# Antibody Fv design against an HTH cro/C1-type domain-containing protein

Target, an HTH cro/C1-type domain-containing protein: MKTKHYLQRYIAQKVKYLRKKQNMSQEELSERADLGLKYINQLENQNVNLTIHSLEKVISALELTPEEFFNFDSLEASSDPTDSLSLKRVNMKIKQLPVGKREKILTIFEDLLDSL

Starting Fv, numbered sequentially along each chain: VH: DVQLQESGPSLVKPSQTLSLTCSVTGDSIKDEAASWIRKFPGNRLEYMGYVSSEGDTKYNPSLKSRISITRDTSKNQYYLDLNSVTTEDTATYYCANSLDAYWGQGTLVTVSA VL: DIVLTQSPATLSVTPGNSVSLSCRASQSISDYLHWYQQKSHESPRLLIKYATRLESGIPSRFSGSGSGTDFTLSINSVETEDFGMYFCQQRFRGTATFGGGTKLEIK

Structure prediction before any mutation:
Amino acid sequence: MKTKHYLQRYIAQKVKYLRKKQNMSQEELSERADLGLKYINQLENQNVNLTIHSLEKVISALELTPEEFFNFDSLEASSDPTDSLSLKRVNMKIKQLPVGKREKILTIFEDLLDSL
Amino acid sequence: DVQLQESGPSLVKPSQTLSLTCSVTGDSIKDEAASWIRKFPGNRLEYMGYVSSEGDTKYNPSLKSRISITRDTSKNQYYLDLNSVTTEDTATYYCANSLDAYWGQGTLVTVSA
Amino acid sequence: DIVLTQSPATLSVTPGNSVSLSCRASQSISDYLHWYQQKSHESPRLLIKYATRLESGIPSRFSGSGSGTDFTLSINSVETEDFGMYFCQQRFRGTATFGGGTKLEIK
């Protein structure tokens, strides 16, 4: 039954990953988030009715912003300086263009990639 | 109410292994963590280590070669083993849970020939 | 290892006066600093967690402040039951450590 709740499962796995990376027990994270001591255990086992308020407390206790929490794995996967950081910078520059120039540049870029 | 109680020998000879038990009543330890802390004569506290709800351990680096903290969830007990003790290991030993919010009463262990 | 240095080692006070106890960490520990009281023949009692959070059941005359490396436990209007040992503990990441303690005694 819990596997049909993709976001709840994703959050549970992400919290566990980030908590262990910071060398924290479930109890330590629960207390830092000002939640019951068994809250993170229940969250990671998908046995809690997770609210946005409680999730914000957990994210804050991990010392992350919500943006960092949901994008943390892509940031770590992008530690390859030639792969992820360059793509982020290029994407930012493209988004700053006027729509007409953006579409033209994307078309040229696609054509270039297809010719390789 | 959850209660912790330390038990084991009160006298241990040098070079032996000190073995203590922390018995927990009032709730299951299955999803709990626990710490072992000791207080030396002269009122100095030393954190010895802990075992997490997942069974992971963290030990004080100064004890890492001599210490083992384990648990048995079926007996609702935590264990401390400290190898190769000397008179400097004479202390009152405590177990604690809830991130050291609740402590047992402590048990005095004297290491002497 | 993160070393916690408590000062003073002994603090003499007349009941009714206020005191402050210092704990200094050898490196930044953010707010992961906890305060305990231990009276003779008793187990340690948690007073304050995460530098400023008063534990349930602890009198409001106790308060904590600080972050990073410098932390203070304050007791407003000390009562006779407050005399004893006070310890700080860090639980930053890795293995916890305790300070050397401050003895609060009657003047």

All structures and effects on binding were computed, and none was tested experimentally.

## Round 1

The VH replacements were D to P at position 27 and L to D at position 99. D27 had formed a salt bridge with target K38, and L99 had packed against target E27, E28 and E31. Predicted engagement with the target weakened, and the parent sequence was kept. No reliable pose emerged, but removing a charge pair and placing aspartate among glutamates were both plausible liabilities.

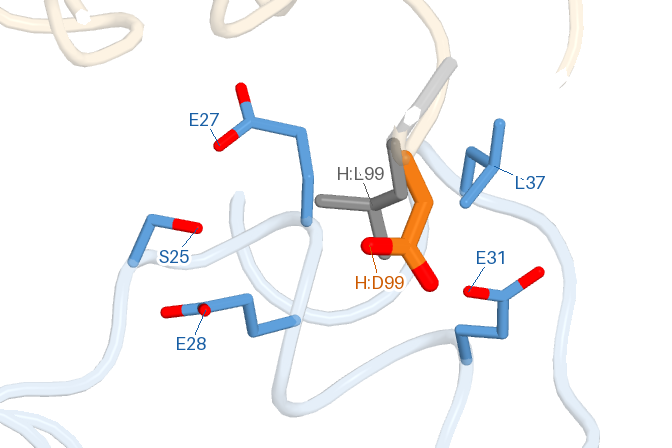
VH L99D overlaid on the parent pose near target E27, E28 and E31, with the old side chain gray, the new one orange and target residues blue. In every panel, a dashed line is a polar contact in that particular model; the text counts only contacts that most of the models share.

## Round 2

VH received E to S at position 32 and S to P at position 53. E32 had paired with target K38, while S53 had hydrogen-bonded to target Q26 and E27. In a word, the prediction was better, and this variant became the parent sequence. P53 packed against target N41, VH D31 took over the pairing with K38, and the VH A33 backbone bonded to E27. These gains may have outweighed lost contacts with target K20, N23 and R32.

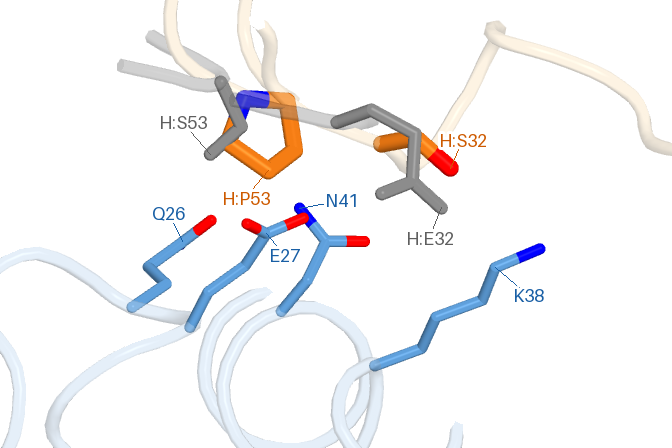
VH S53P and E32S with target Q26, E27, K38 and N41.

## Round 3

This round combined D to N at VH position 27 with G in place of R at VL position 91. The original residues had formed salt bridges with target K38 and E28, respectively. With these replacements, predicted binding declined sharply, and neither was retained. The complex could not be modeled confidently, perhaps because both charge pairs had been removed together.

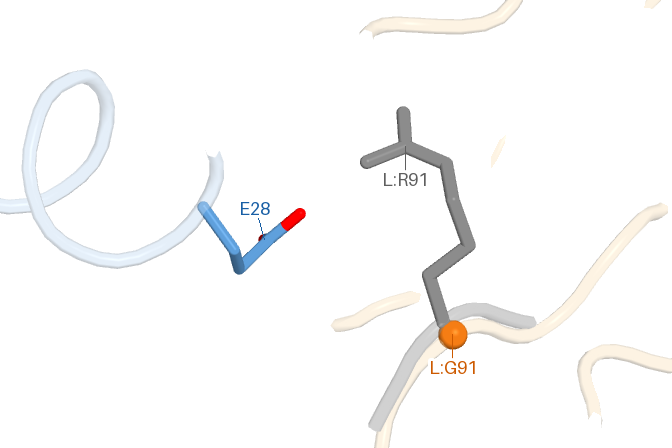
VL R91G overlaid on the parent pose beside target E28.

## Round 4

The VH replacements were D to E at position 31 and S to Q at position 32. D31 had packed and paired with target K38, whereas S32 had only grazed target E27 and K38. The variant's expected engagement remained steady, and the parent sequence stayed. Both new residues reproduced the old contacts, suggesting that either acidic side chain could serve K38.

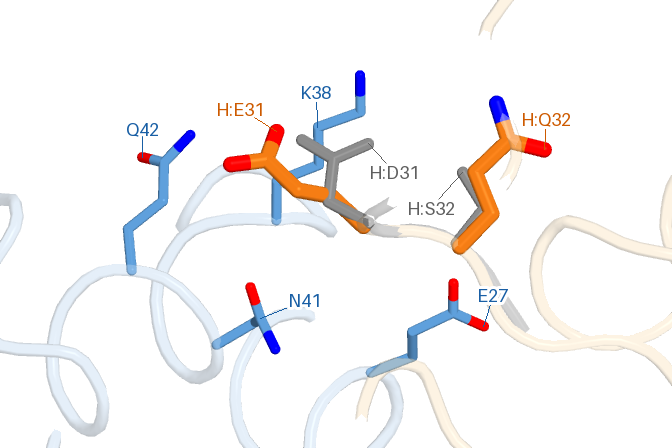
VH D31E and S32Q with target E27, K38, N41 and Q42.

## Round 5

D to A at position 56 of VH accompanied R to N at position 91 of VL. D56 had lightly contacted target K20, and R91 had paired with target E28. The predicted result was much worse, so both were discarded. No dependable pose was obtained. As in round 3, VL 91 had lost its positive charge, which implicated the E28 salt bridge without isolating it.

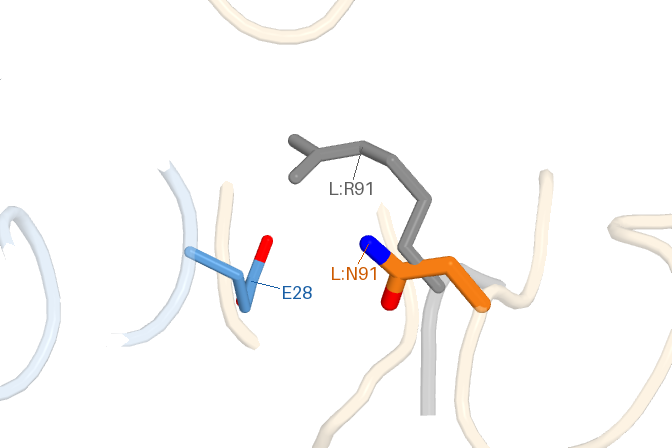
VL R91N superimposed on the parent pose beside target E28.

## Round 6

VH received A to G at position 33 and A to R at position 101. A33 had packed against target E27 and bonded to it through the backbone, while A101 had no consistent target contact. Once these were introduced, predicted binding improved greatly, and both were carried forward.

G33 kept the backbone bond, and R101 formed a salt bridge with target E31. VH Y50 gained a hydrogen bond to E27, and VH P53 packed against that same glutamate. Removing the methyl group may have let E27 settle among these residues, while arginine complemented the acidic helix. Their separate contributions were unresolved.

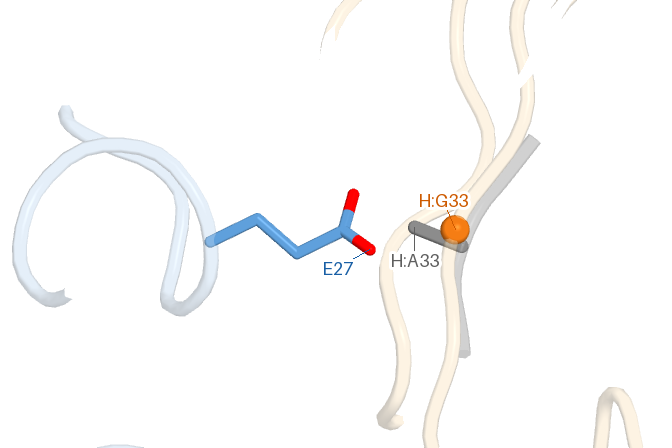
VH A33G beside target E27.

## Round 7

The VH replacements were Y to K at position 50 and K to R at position 58. Y50 had packed against target S25 and hydrogen-bonded to E27, and K58 had bonded to the target N23 backbone. Modeled engagement faded, leaving the parent sequence in place. The pose shifted, K50 made no lasting contact, and R58 only brushed N23. Positive charge apparently could not substitute for the tyrosine's ring and hydroxyl.

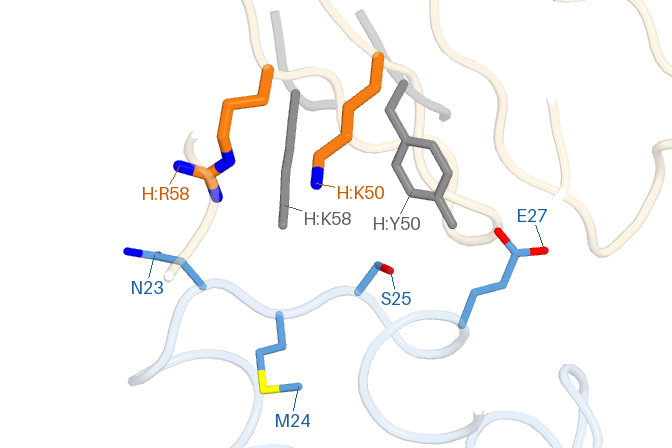
VH K58R and Y50K with target N23, M24, S25 and E27.

## Round 8

Y to R at position 50 of VH was paired with K to R at position 49 of VL. Y50 had contacted target S25 and E27, while the framework residue K49 had scarcely reached target E31. The computed outcome was far worse, and the pair was dropped. R49 gained a salt bridge with E31, but R50 merely skimmed target N23 and E28. Losing the tyrosine contacts probably cost more than the new charge pair supplied.

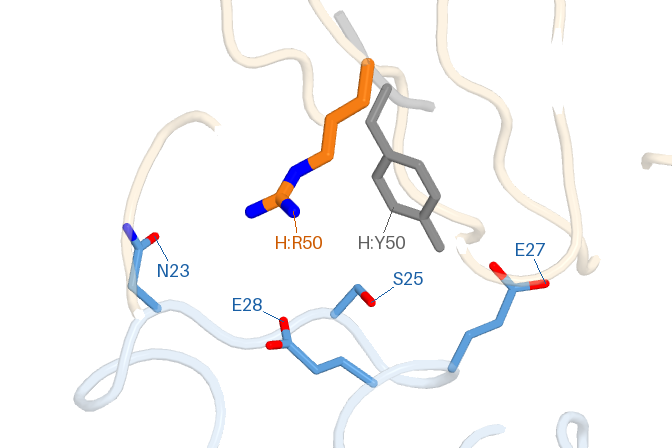
VH Y50R with target N23, S25, E27 and E28.

## Round 9

The replacements were S to Y at position 32 of VH and R to G at position 93 of VL. S32 had grazed target E27 and K38, while R93 had packed against target Q22 and paired with E63. With both in place, predicted binding declined, and the parent sequence was retained. The new tyrosine packed against target L37 and K38, but G93 lost steady contact. The backbone bond between VL G94 and target N23 also disappeared, suggesting that R93 helped position its loop.

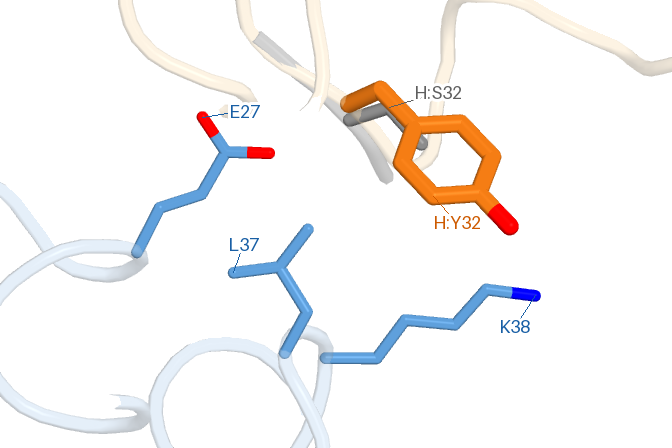
VH S32Y with target E27, L37 and K38.

## Round 10

This round introduced D to W at position 31 of VH and R to N at position 93 of VL. D31 had paired with target K38, and R93 had contacted target Q22 and E63. Expected engagement fell steeply, so neither was kept. W31 packed against target K38 and N41 without a salt bridge, N93 made no stable contact, and the VL G94 backbone bond was lost again. Added bulk seemingly did not compensate for the missing charges.

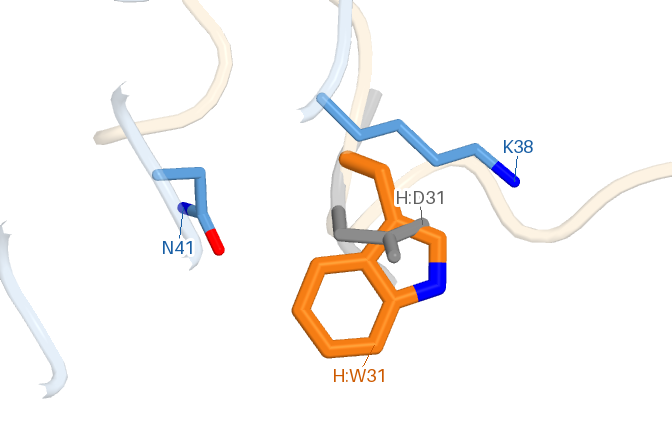
VH D31W with target K38 and N41.

## Round 11

P to S at position 53 of VH was combined with R to G at position 93 of VL. P53 had packed against target Q26, E27 and N41, and R93 had contacted target Q22 and E63. The prediction, in short, was worse, and the parent sequence stood. S53 offered only a hydrogen bond to Q26, G93 disengaged, and VL R91 and F92 lost their backbone bonds to target R32. Either reduced packing or a loosened CDR-L3 could have been responsible.

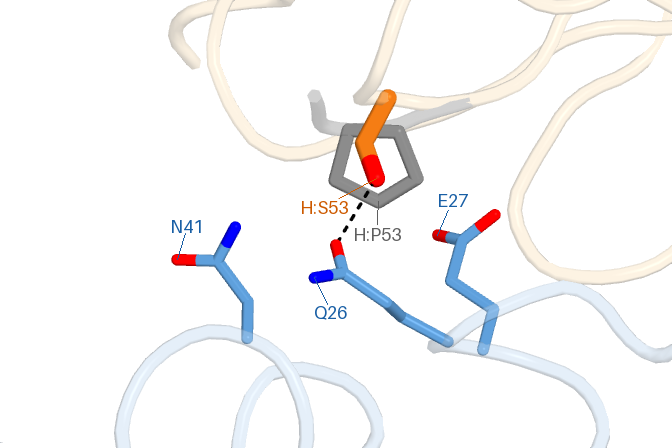
VH P53S with target Q26, E27 and N41.

## Round 12

VH received S to Y at position 32 and L to N at position 99. S32 had made only glancing contacts, whereas L99 had packed against target E27, E28, E31 and L37. On their introduction, predicted binding held steady, and the parent sequence was unchanged.

The tyrosine packed against target L37 and K38. N99 kept the glutamate packing and hydrogen-bonded to E31 and the E27 backbone, possibly offsetting lost salt bridges with target R19, K20 and K38. A neutral amide thus seemed acceptable at VH 99, and the result pointed toward the VL replacement as the liability in round 9.

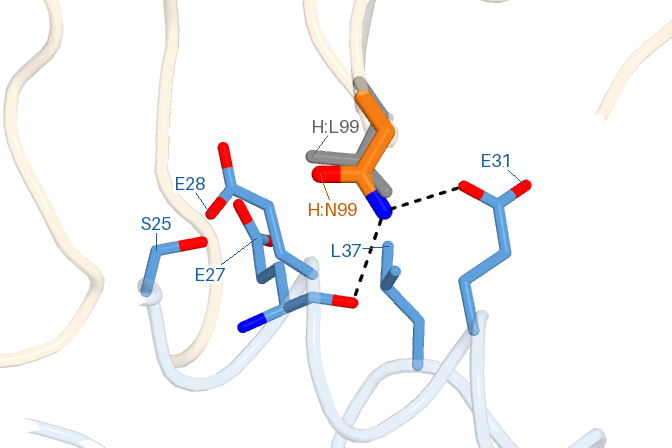
VH L99N with target S25, E27, E28, E31 and L37.

## Round 13

The VH replacements were S to R at position 32 and Y to F at position 50. S32 had lain at the edge of target E27 and K38, and Y50 had contacted target S25 and E27. The variant's modeled engagement weakened, and it was set aside. The arginine packed against target L37 and K38 but brought a like charge close to that lysine. F50 kept the S25 packing without the E27 hydrogen bond. Repulsion and the missing hydroxyl were both plausible causes.

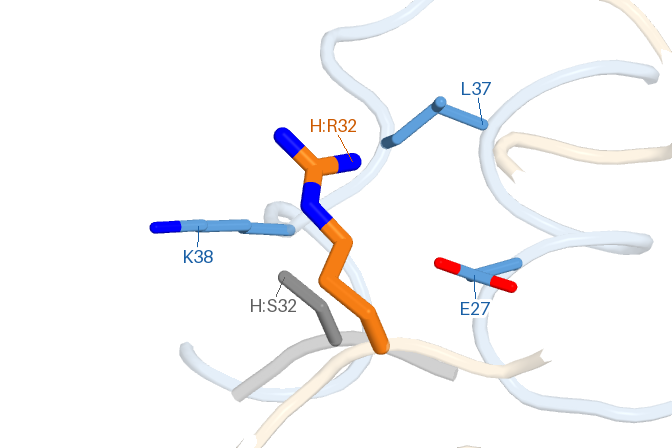
VH S32R with target E27, L37 and K38.

## Round 14

S to D at position 32 of VH accompanied F to S at position 92 of VL. S32 had lightly touched target E27 and K38, and the F92 backbone had bonded to target R32. The computed verdict was worse, so the parent sequence remained. S92 preserved the backbone bond. D32 paired with K38 but sat near the like-charged E27, and VH D31 lost its K38 contacts. The new acid may simply have traded one salt bridge for another while adding repulsion.

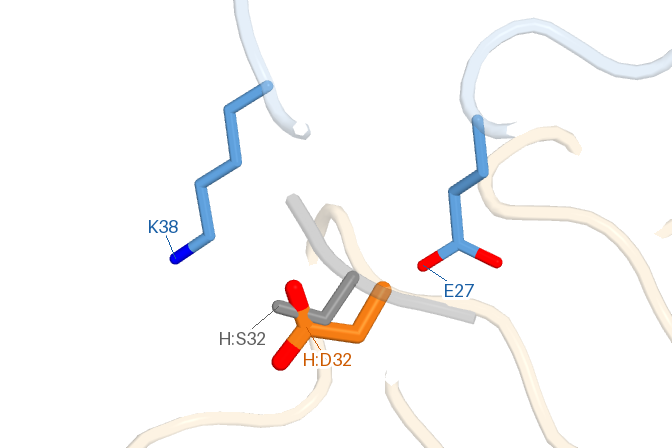
VH S32D with target E27 and K38.

## Round 15

VH received S to R at position 28 and K to N at position 58. S28 had scarcely contacted target K38, and K58 had bonded to the target N23 backbone. With these replacements, predicted binding improved, and the variant became the parent sequence. R28 remained peripheral, N58 made no consistent contact, and VL Y50 and R91 lost polar interactions with target E31. The contacts did not explain the gain.

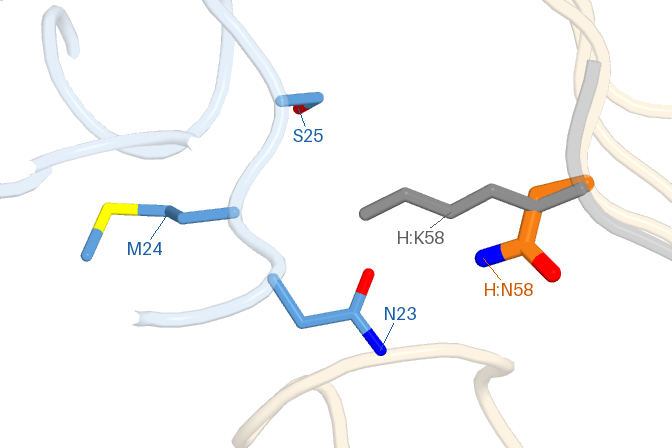
VH K58N with target N23, M24 and S25.

## Round 16

The replacements were Y to H at position 50 of VH and R to M at position 93 of VL. Y50 had contacted target S25 and E27, and R93 had packed against target Q22. Predicted engagement dropped markedly, and neither was adopted. M93 preserved the Q22 packing, but H50 only grazed E27, and salt bridges with target K16 and K20 were lost. The shorter ring was a likely contributor, although the missing arginine may also have mattered.

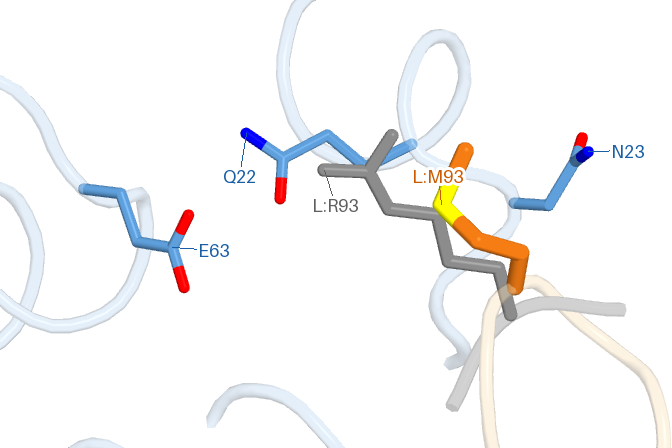
VL R93M with target Q22, N23 and E63.

## Final design and target preferences

The best design came from round 15: VH: DVQLQESGPSLVKPSQTLSLTCSVTGDRIKDSGASWIRKFPGNRLEYMGYVSPEGDTNYNPSLKSRISITRDTSKNQYYLDLNSVTTEDTATYYCANSLDRYWGQGTLVTVSA VL: DIVLTQSPATLSVTPGNSVSLSCRASQSISDYLHWYQQKSHESPRLLIKYATRLESGIPSRFSGSGSGTDFTLSINSVETEDFGMYFCQQRFRGTATFGGGTKLEIK

It carried S28R, E32S, A33G, S53P, K58N and A101R in VH, with VL unchanged. Its interface was modeled confidently, and its predicted binding was far better than that of the starting Fv.

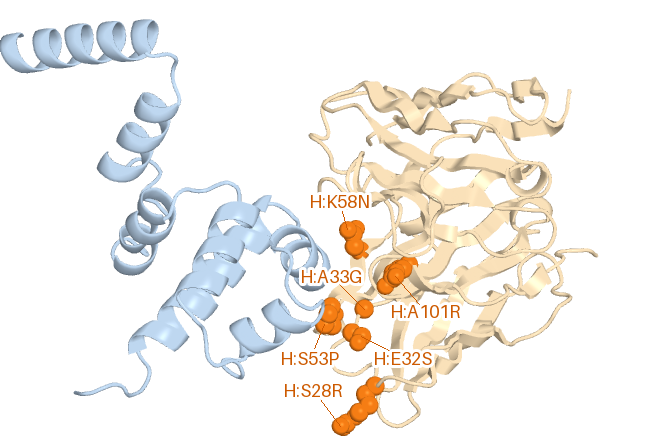
The final complex, with the target pale blue, the Fv pale orange and side chains that differ from the start as orange spheres.

Because replacements were always paired, preferences at single positions remained inferences. Around target E27, the predictions favored glycine at VH 33, proline at VH 53 and tyrosine at VH 50, where every alternative appeared in a poorer variant. Leucine, or possibly asparagine, suited VH 99 against target E27, E28 and E31. Basic residues at VL 91 and VL 49 complemented E28 and E31. Arginine at VH 101 accompanied the largest gain, although its salt bridge was not evident in the final model.

The target's basic residues were best met by acids: VH 27 and 31 for K38, VH 54 for K16 and R19, and VH 56 for K20. Target R32 was held by tyrosines at VL 32 and 50 and by the CDR-L3 backbone, while arginine was preferred at VL 93, beside target Q22.

The predictions argued against replacing VH Y50, VL R91 or VL R93, removing the acids facing K38, or placing an acid at VH 99. They also favored a neutral side chain at VH 32, where either charge met a like charge on the target.